Substitutions in a nanobody designed against a DprA winged helix protein

The target, a DprA winged helix domain-containing protein from Hydrogenophaga (possibly one domain of it): MLYTKTPQAWSTLPHPDVLGREAHTVILMANGRRSLRELSLLIGSDVTDLAFELCESGYLQPAAPAAQEQLLNE

The starting nanobody: EVQLVESGGGLVQAGGSLRLFCAASGFTVSDYNIAWLRQAPGKRREWVALISVRGRALYADSVKDRFTISRDNAKNTVSLQMNSLKPEDTAIYFCARQPGPRYDLWGQGTQVTVSS

The predicted pose of the binder on its target:
Amino acid sequence: MLYTKTPQAWSTLPHPDVLGREAHTVILMANGRRSLRELSLLIGSDVTDLAFELCESGYLQPAAPAAQEQLLNE
Amino acid sequence: EVQLVESGGGLVQAGGSLRLFCAASGFTVSDYNIAWLRQAPGKRREWVALISVRGRALYADSVKDRFTISRDNAKNTVSLQMNSLKPEDTAIYFCARQPGPRYDLWGQGTQVTVSS
């Protein structure tokens, strides 16, 4: 699963103290092009559960191609 | 034992103002990030504002410059001042405690209805 930032995430990026270092780094590196495996390797720990928590809290969202969503809505 | 209770919701005309309160019991409100979220009918719950442990206020773009989150440590409450209200602000408003990346405590919600 690939993740991208939500508007809530963009608001928190300048303020790493809000969620703490590890959560902030996961959000920062979630660019829609990195798998959870790649994020975990870059960060040096398994961030699968943290990424799901950030998604449930509204900081991350699944990266779906905007064209696919537009095609499904047509 | 720990609890959040929202209050202050109601019916208001567009352009009006409303102040919501989030009362905490069983814990000290300044020890946690506290957020306001809202859920409109048929929509997903969306984040509105957050006040951090250090007192930093963050806002969703849709409410920036119209809403103000603040904390009253003496009363152990967080409040949301909502100005220049629009019909699209109509929702159930929830406060939630965020000790880490997830919300671990929610209030029951308070209804805000903005008539056009």
């Amino acid at each position: 699963m690939l993740y991208t930032k939500t508007p809530q995430a963009w608001s928190t990026l300048p303020h790493p103290d809000v969620l703490g270092r590890e959560a902030h780094t996961v959000i920062l590196m979630a660019n829609g092009r990195r798998s959870l495996r790649e994020l975990s390797l870059l960060i040096g720990s398994d961030v699968t559960d943290l990424a799901f928590e950030l998604c449930e809290s509204g900081y991350l969202q699944p990266a779906a191609p905007a064209a696919q969503e537009q095609l499904l809505n047509e | 034992e720990v609890q959040l209770v929202e209050s202050g919701g109601g019916l208001v005309q567009a352009g009006g103002s409303l102040r919501l309160f989030c009362a905490a019991s069983g814990f000290t409100v300044s020890d946690y990030n506290i957020a306001w979220l809202r859920q409109a009918p048929g929509k997903r719950r969306e984040w509105v504002a957050l006040i951090s442990v250090r007192g930093r206020a963050l806002y969703a773009d849709s409410v920036k410059d119209r809403f103000t989150i603040s904390r009253d440590n003496a009363k152990n409450t967080v409040s949301l001042q909502m100005n220049s209200l629009k019909p699209e602000d109509t929702a159930i408003y929830f406060c939630a405690r965020q000790p880490g990346p997830r919300y671990d405590l929610w209030g029951q919600g308070t209804q805000v209805t903005v008539s056009s």

The site combined a helical stretch around target Gln8, Ser11 and Thr12, a loop carrying His15, Asp17 and Val18, and a patch running from Leu50 to Tyr59. The nanobody's CDR2 lay along the loop and CDR3 met the patch. Numbering is sequential along each chain and follows no antibody scheme. All structures and binding changes came from a model's prediction of each variant's interface, not from measurement.

1. Y59R changed a CDR2 tyrosine that only grazed target Ser11. The predicted verdict for binding was no change, so the starting design remained the incumbent. Arg59 found no steady partner, though binder Leu58 picked up contact with target Val18. The tyrosine ring apparently contributed little.

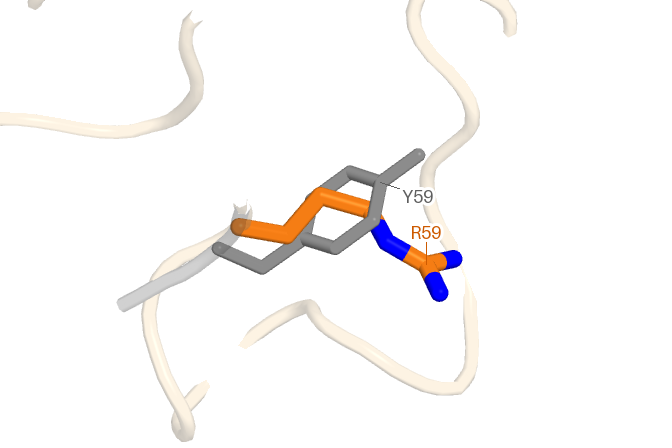
Y59R, with no target residue near enough to draw; close-ups show the old side chain in gray, the new one in orange and target residues in blue. Only one of the repeated predictions is pictured each time, with dashes for its possible hydrogen bonds; a bond that most other predictions lack is treated as absent in the text.

2. R54K replaced a CDR2 arginine resting against target Asp17. With it in place, predicted binding stayed level, and the incumbent stood. Lys54 lay against the same aspartate, suggesting that arginine's guanidinium group was not needed.

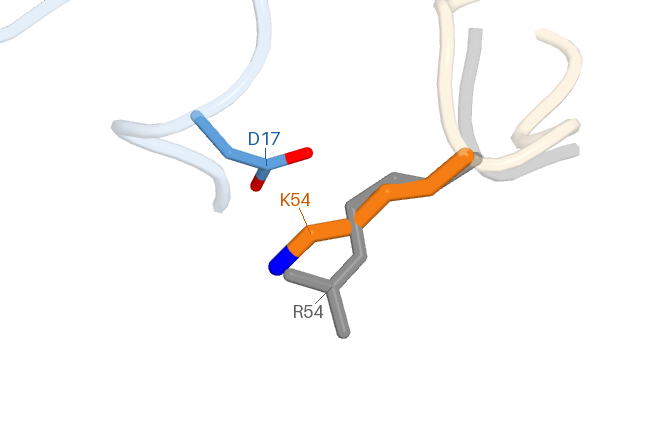
R54K with target Asp17.

3. S52Y altered a CDR2 serine that brushed target Asp17 and Val18. Binding was expected to decrease relative to the incumbent, and the mutant was dropped. The model could not place it confidently. A serine this near the target loop probably left too little room for an aromatic ring.

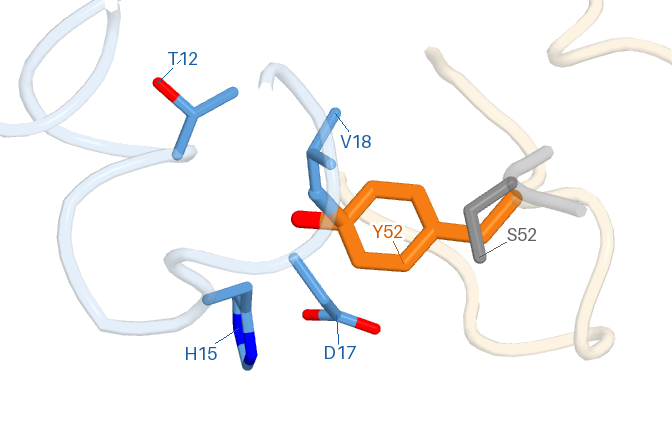
S52Y with target Thr12, His15, Asp17 and Val18.

4. Y59T returned to the binder tyrosine at the fringe of target Ser11. The computed verdict was no change, and the substitution was not kept. Thr59 skimmed Ser11 just as lightly, as would suit a position at the edge of the interface.

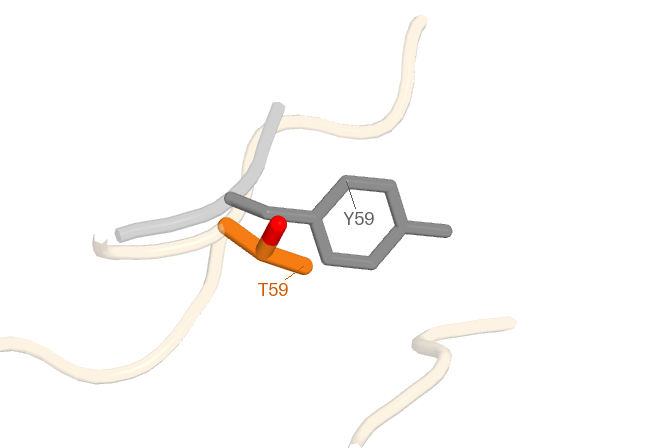
Y59T, with no target residue near enough to draw.

5. L58V shortened a CDR2 leucine that sat against target Thr12. With valine in place, predicted binding rose, and this mutant became the incumbent. Val58 contacted target Ser11 and His15 instead, and binder Arg56 gained a salt bridge to target Asp17. The compact, branched side chain may have let CDR2 settle more snugly against the loop.

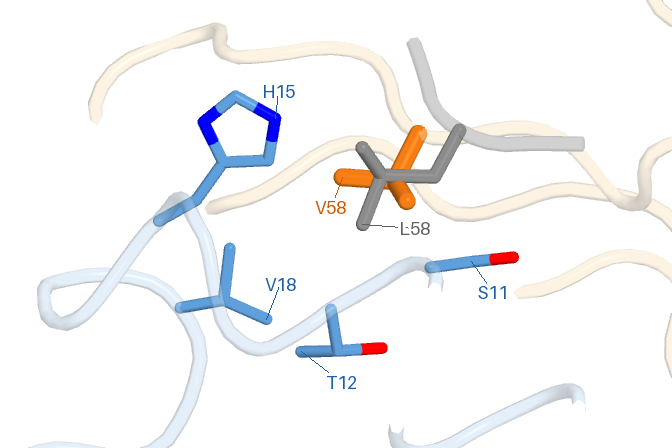
L58V with target Ser11, Thr12, His15 and Val18.

6. P101R replaced a CDR3 proline that nestled against target Leu50, Glu53 and Leu54, with a backbone hydrogen bond to Ser57. Binding was expected to decrease, so proline stayed. Arg101 kept the backbone bond and the Leu50 contact and formed a salt bridge with Glu53, but lost Leu54. The charge pair seemingly could not make up for proline's nonpolar fit and rigidity.

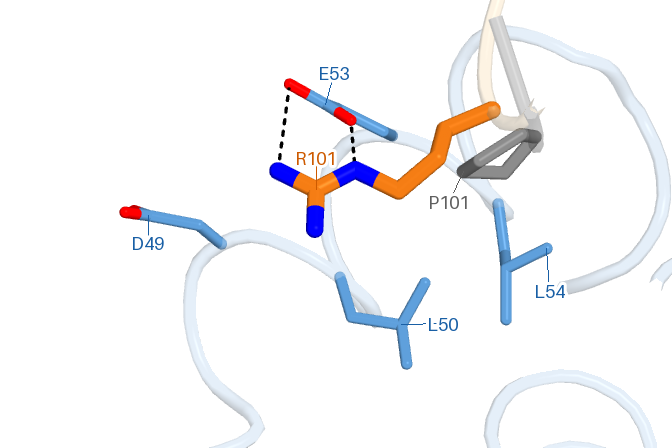
P101R with target Asp49, Leu50, Glu53 and Leu54.

7. Y103K exchanged a CDR3 tyrosine lying against target Ser57. The predicted verdict was severe impairment, and the mutant was discarded. No reliable binding arrangement emerged. A flexible, charged lysine was presumably a poor stand-in for the broad ring, which may also have supported CDR3.

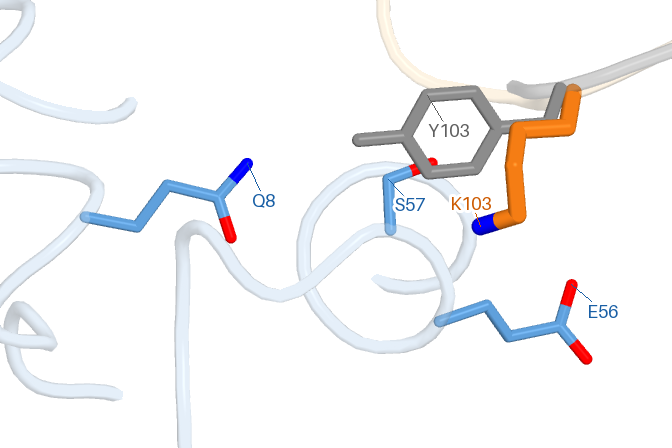
Y103K, laid onto the earlier design's pose, with target Gln8, Glu56 and Ser57.

8. R54S shortened the binder arginine beside target Asp17. With serine there, modelled binding held level, and the incumbent was unchanged. Ser54 hydrogen-bonded to Asp17, while binder Val58 lost its contact with target His15. Since lysine and serine both served, neither length nor positive charge seemed essential here.

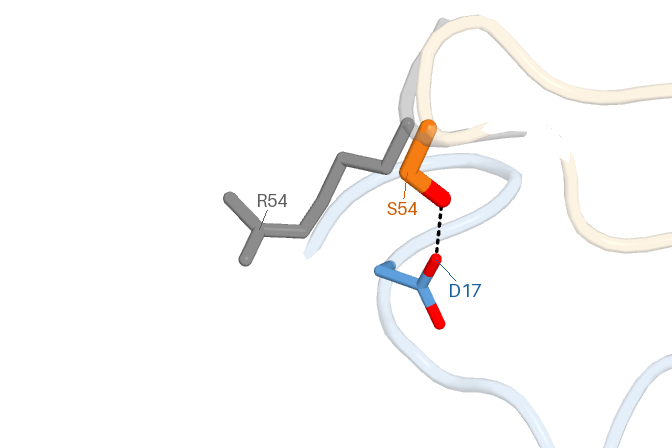
R54S with target Asp17.

9. N33W replaced the CDR1 asparagine that hydrogen-bonded to the backbone of target Val18. Binding was expected to fall far below the incumbent's, and asparagine was retained. The model gave no trustworthy pose. Reaching a target's backbone requires a close approach, which the bulky indole likely obstructed.

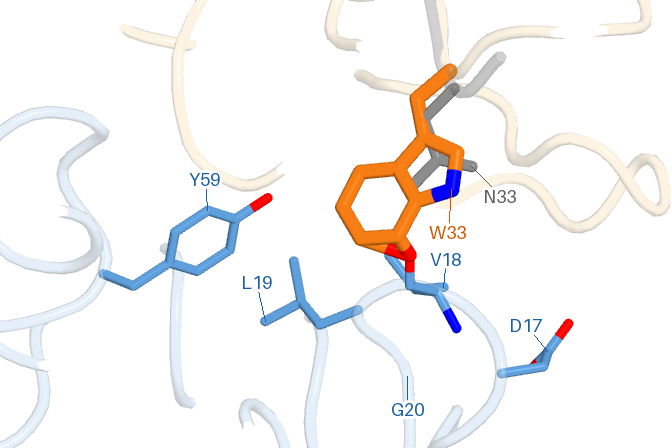
N33W with target Asp17, Val18, Leu19, Gly20 and Tyr59.

10. N33Y changed the same asparagine, the partner of target Val18's backbone. The computed verdict was heavy impairment, and this mutant was also set aside. Its placement was again uncertain. Tyrosine can form hydrogen bonds, but its hydroxyl sits much farther out than asparagine's amide, so both aromatics probably failed on size and geometry.

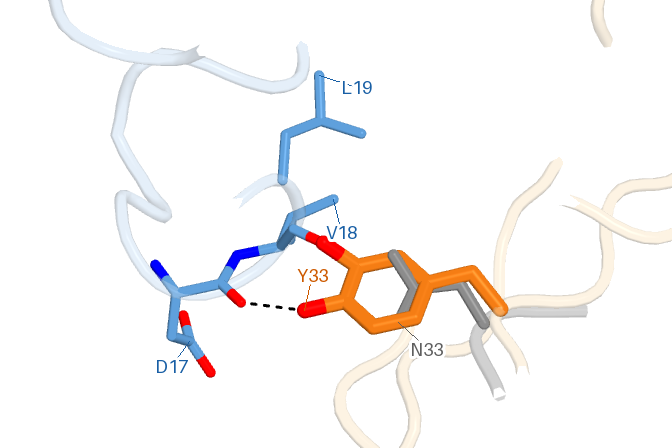
N33Y with target Asp17, Val18 and Leu19.

11. Y103Q revisited the binder tyrosine against target Ser57. With glutamine in place, predicted binding fell steeply, so tyrosine stayed. The complex could not be modelled with confidence. A neutral side chain fared as poorly as lysine, which pointed to loss of the ring, more than added charge, as the problem.

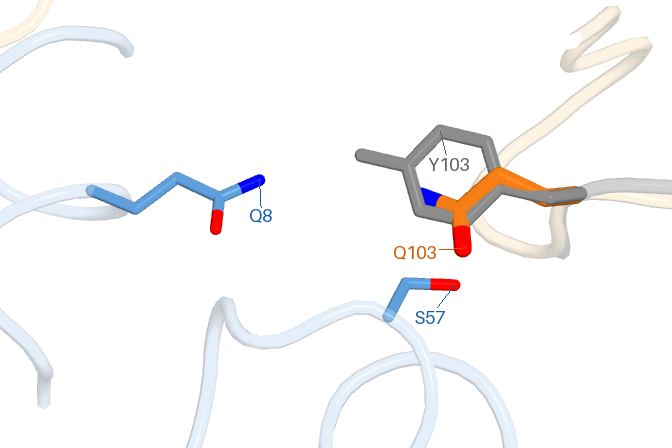
Y103Q with target Gln8 and Ser57.

12. L50Y enlarged the binder's CDR2 leucine that leaned on target Val18. Binding was expected to decrease sharply, and the mutant was rejected. No dependable pose was found. Leucine against valine is a natural hydrophobic pairing, and a longer, stiffer ring with a polar tip may not have fitted.

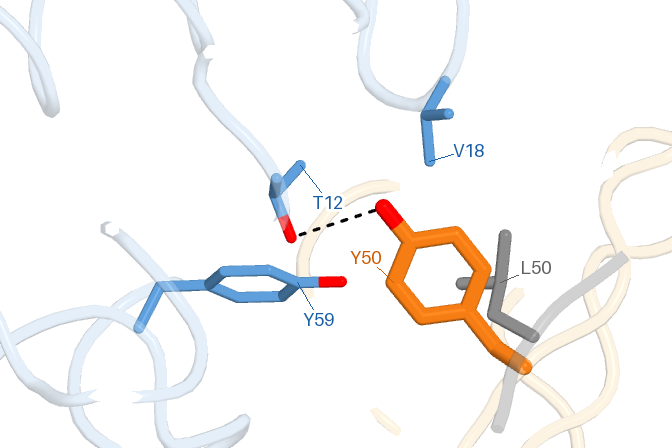
L50Y with target Thr12, Val18 and Tyr59.

13. G100P replaced a CDR3 glycine that made only glancing contact with target Leu19. The predicted verdict was a large improvement, and the new incumbent carried L58V+G100P. Pro100 packed against Leu19. Its ring supplied nonpolar surface that glycine lacked and, next to binder Pro101, may have stiffened the loop in a shape suited to the target.

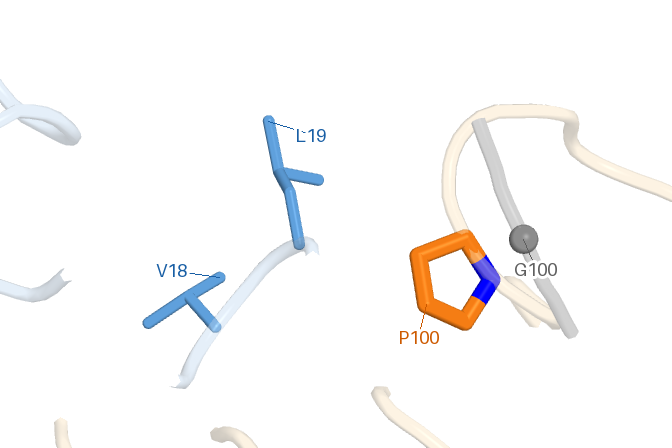
G100P with target Val18 and Leu19.

14. R56T changed a CDR2 arginine that lay against target His15 and hydrogen-bonded to it. With threonine in place, computed binding rose, making L58V+G100P+R56T the incumbent. Thr56 still touched His15 but hydrogen-bonded to target Asp17, and binder Ser52 gained a bond to that aspartate too. Short hydroxyl side chains may have engaged the carboxylate more neatly than a long, mobile arginine.

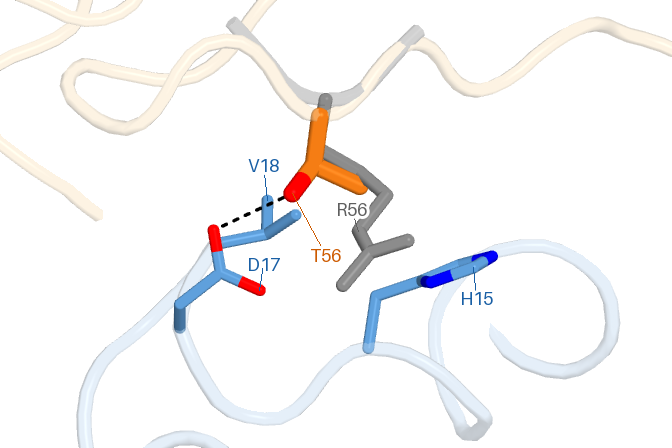
R56T with target His15, Asp17 and Val18.

15. P101A trimmed the binder proline that touched target Leu50, Glu53 and Leu54 and bonded through its backbone to Ser57. Binding was expected to drop far below the incumbent's, so proline was kept. Ala101 preserved everything but the Leu50 contact, while binder Pro100 came away from target Leu19. Pro101 thus seemed both to cover the patch and to position its neighbor.

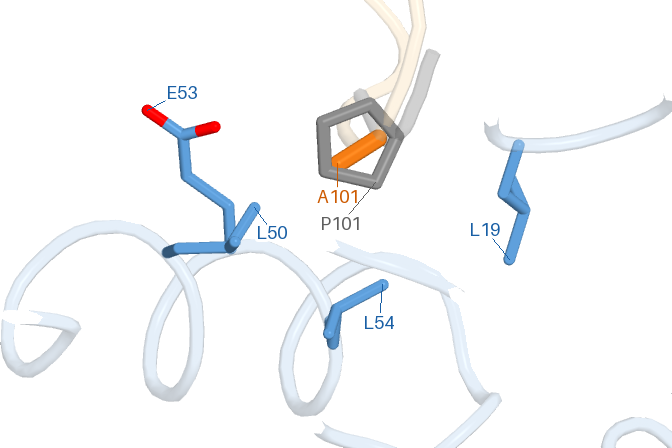
P101A with target Leu19, Leu50, Glu53 and Leu54.

16. P101N put an amide in place of that proline on the target's Leu50, Glu53 and Leu54 patch. The modelled verdict was major impairment, and the incumbent stood. Asn101 hydrogen-bonded to Glu53 and kept Leu50 and the Ser57 backbone bond, but lost Leu54; binder Pro100 again left target Leu19. Every replacement here had given up one of the patch's leucines, suggesting that covering both mattered more than polar bonds to Glu53.

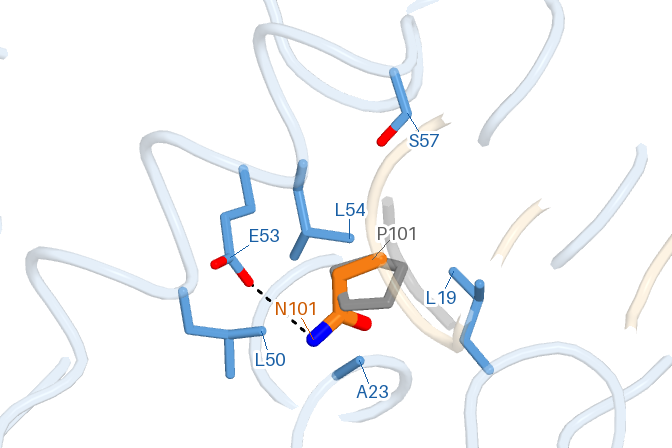
P101N with target Leu19, Ala23, Leu50, Glu53, Leu54 and Ser57.

17. Y59H changed binder Tyr59, which by now made a backbone hydrogen bond to target Ser11. With histidine in place, predicted binding stayed level, and the substitution was not adopted. His59 only grazed Ser11, so that bond apparently counted for little.

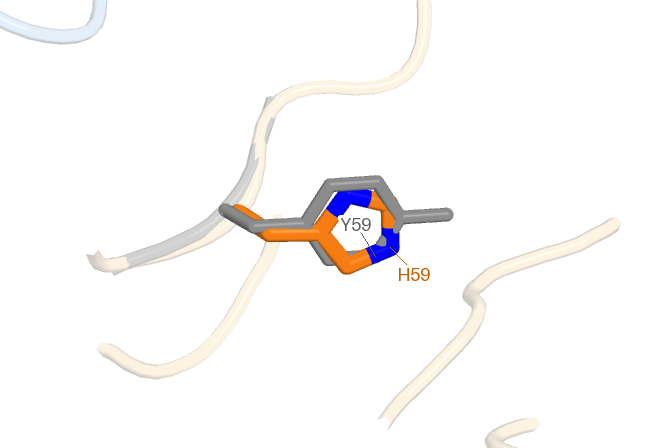
Y59H, with no target residue near enough to draw.

18. Y59F removed the hydroxyl from the same tyrosine, whose backbone bonded to target Ser11. Binding was expected to match the incumbent's, so tyrosine remained. Phe59 also made only faint contact with Ser11. Charged, small polar and aromatic replacements had all been tolerated, consistent with a side chain that hardly engaged the target.

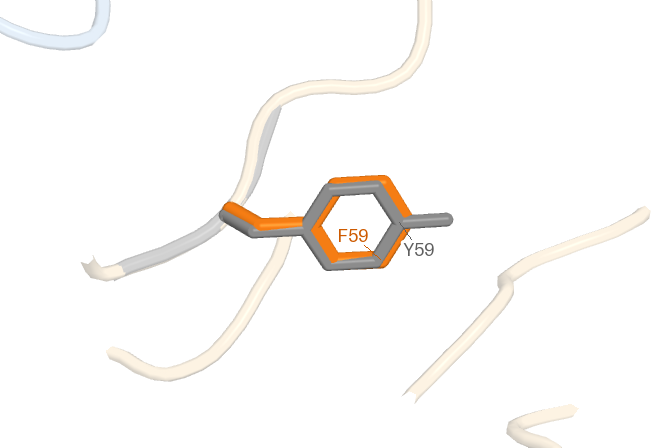
Y59F, with no target residue near enough to draw.

The best design overall was R56T+L58V+G100P, which had a confidently modelled interface and was predicted to bind far better than the start: EVQLVESGGGLVQAGGSLRLFCAASGFTVSDYNIAWLRQAPGKRREWVALISVRGTAVYADSVKDRFTISRDNAKNTVSLQMNSLKPEDTAIYFCARQPPPRYDLWGQGTQVTVSS

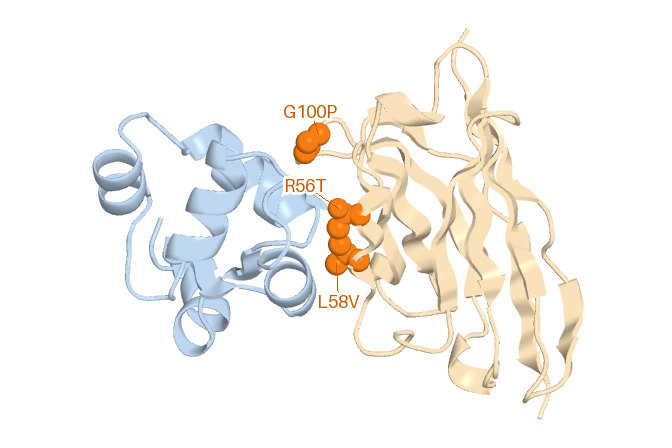
The final complex, with the target in pale blue, the binder in pale orange and the side chains that differ from the start as orange spheres.

For this target, the predictions favored a rigid, nonpolar CDR3 tip: binder Pro100 on target Leu19, and Pro101 across target Leu50, Glu53 and Leu54, with Tyr103's ring against target Ser57. Along the target's Ser11 to Val18 stretch they favored compact side chains: hydroxyls at binder 52 and 56 for Asp17, valine at 58 for Ser11 and His15, leucine at 50 for Val18, and asparagine at 33 for Val18's backbone. Binder Trp47, against target Gln8 and Ser11, and Gln98, bonded to target Tyr59, also contributed contacts but were never varied.

Binder positions 54 and 59 accepted every replacement tried, without predicted gain. The predictions argued against putting aromatic bulk at binder 33, 50 or 52, swapping the ring at 103 for a flexible polar chain, or giving up Pro101, even for a salt bridge or hydrogen bond to target Glu53.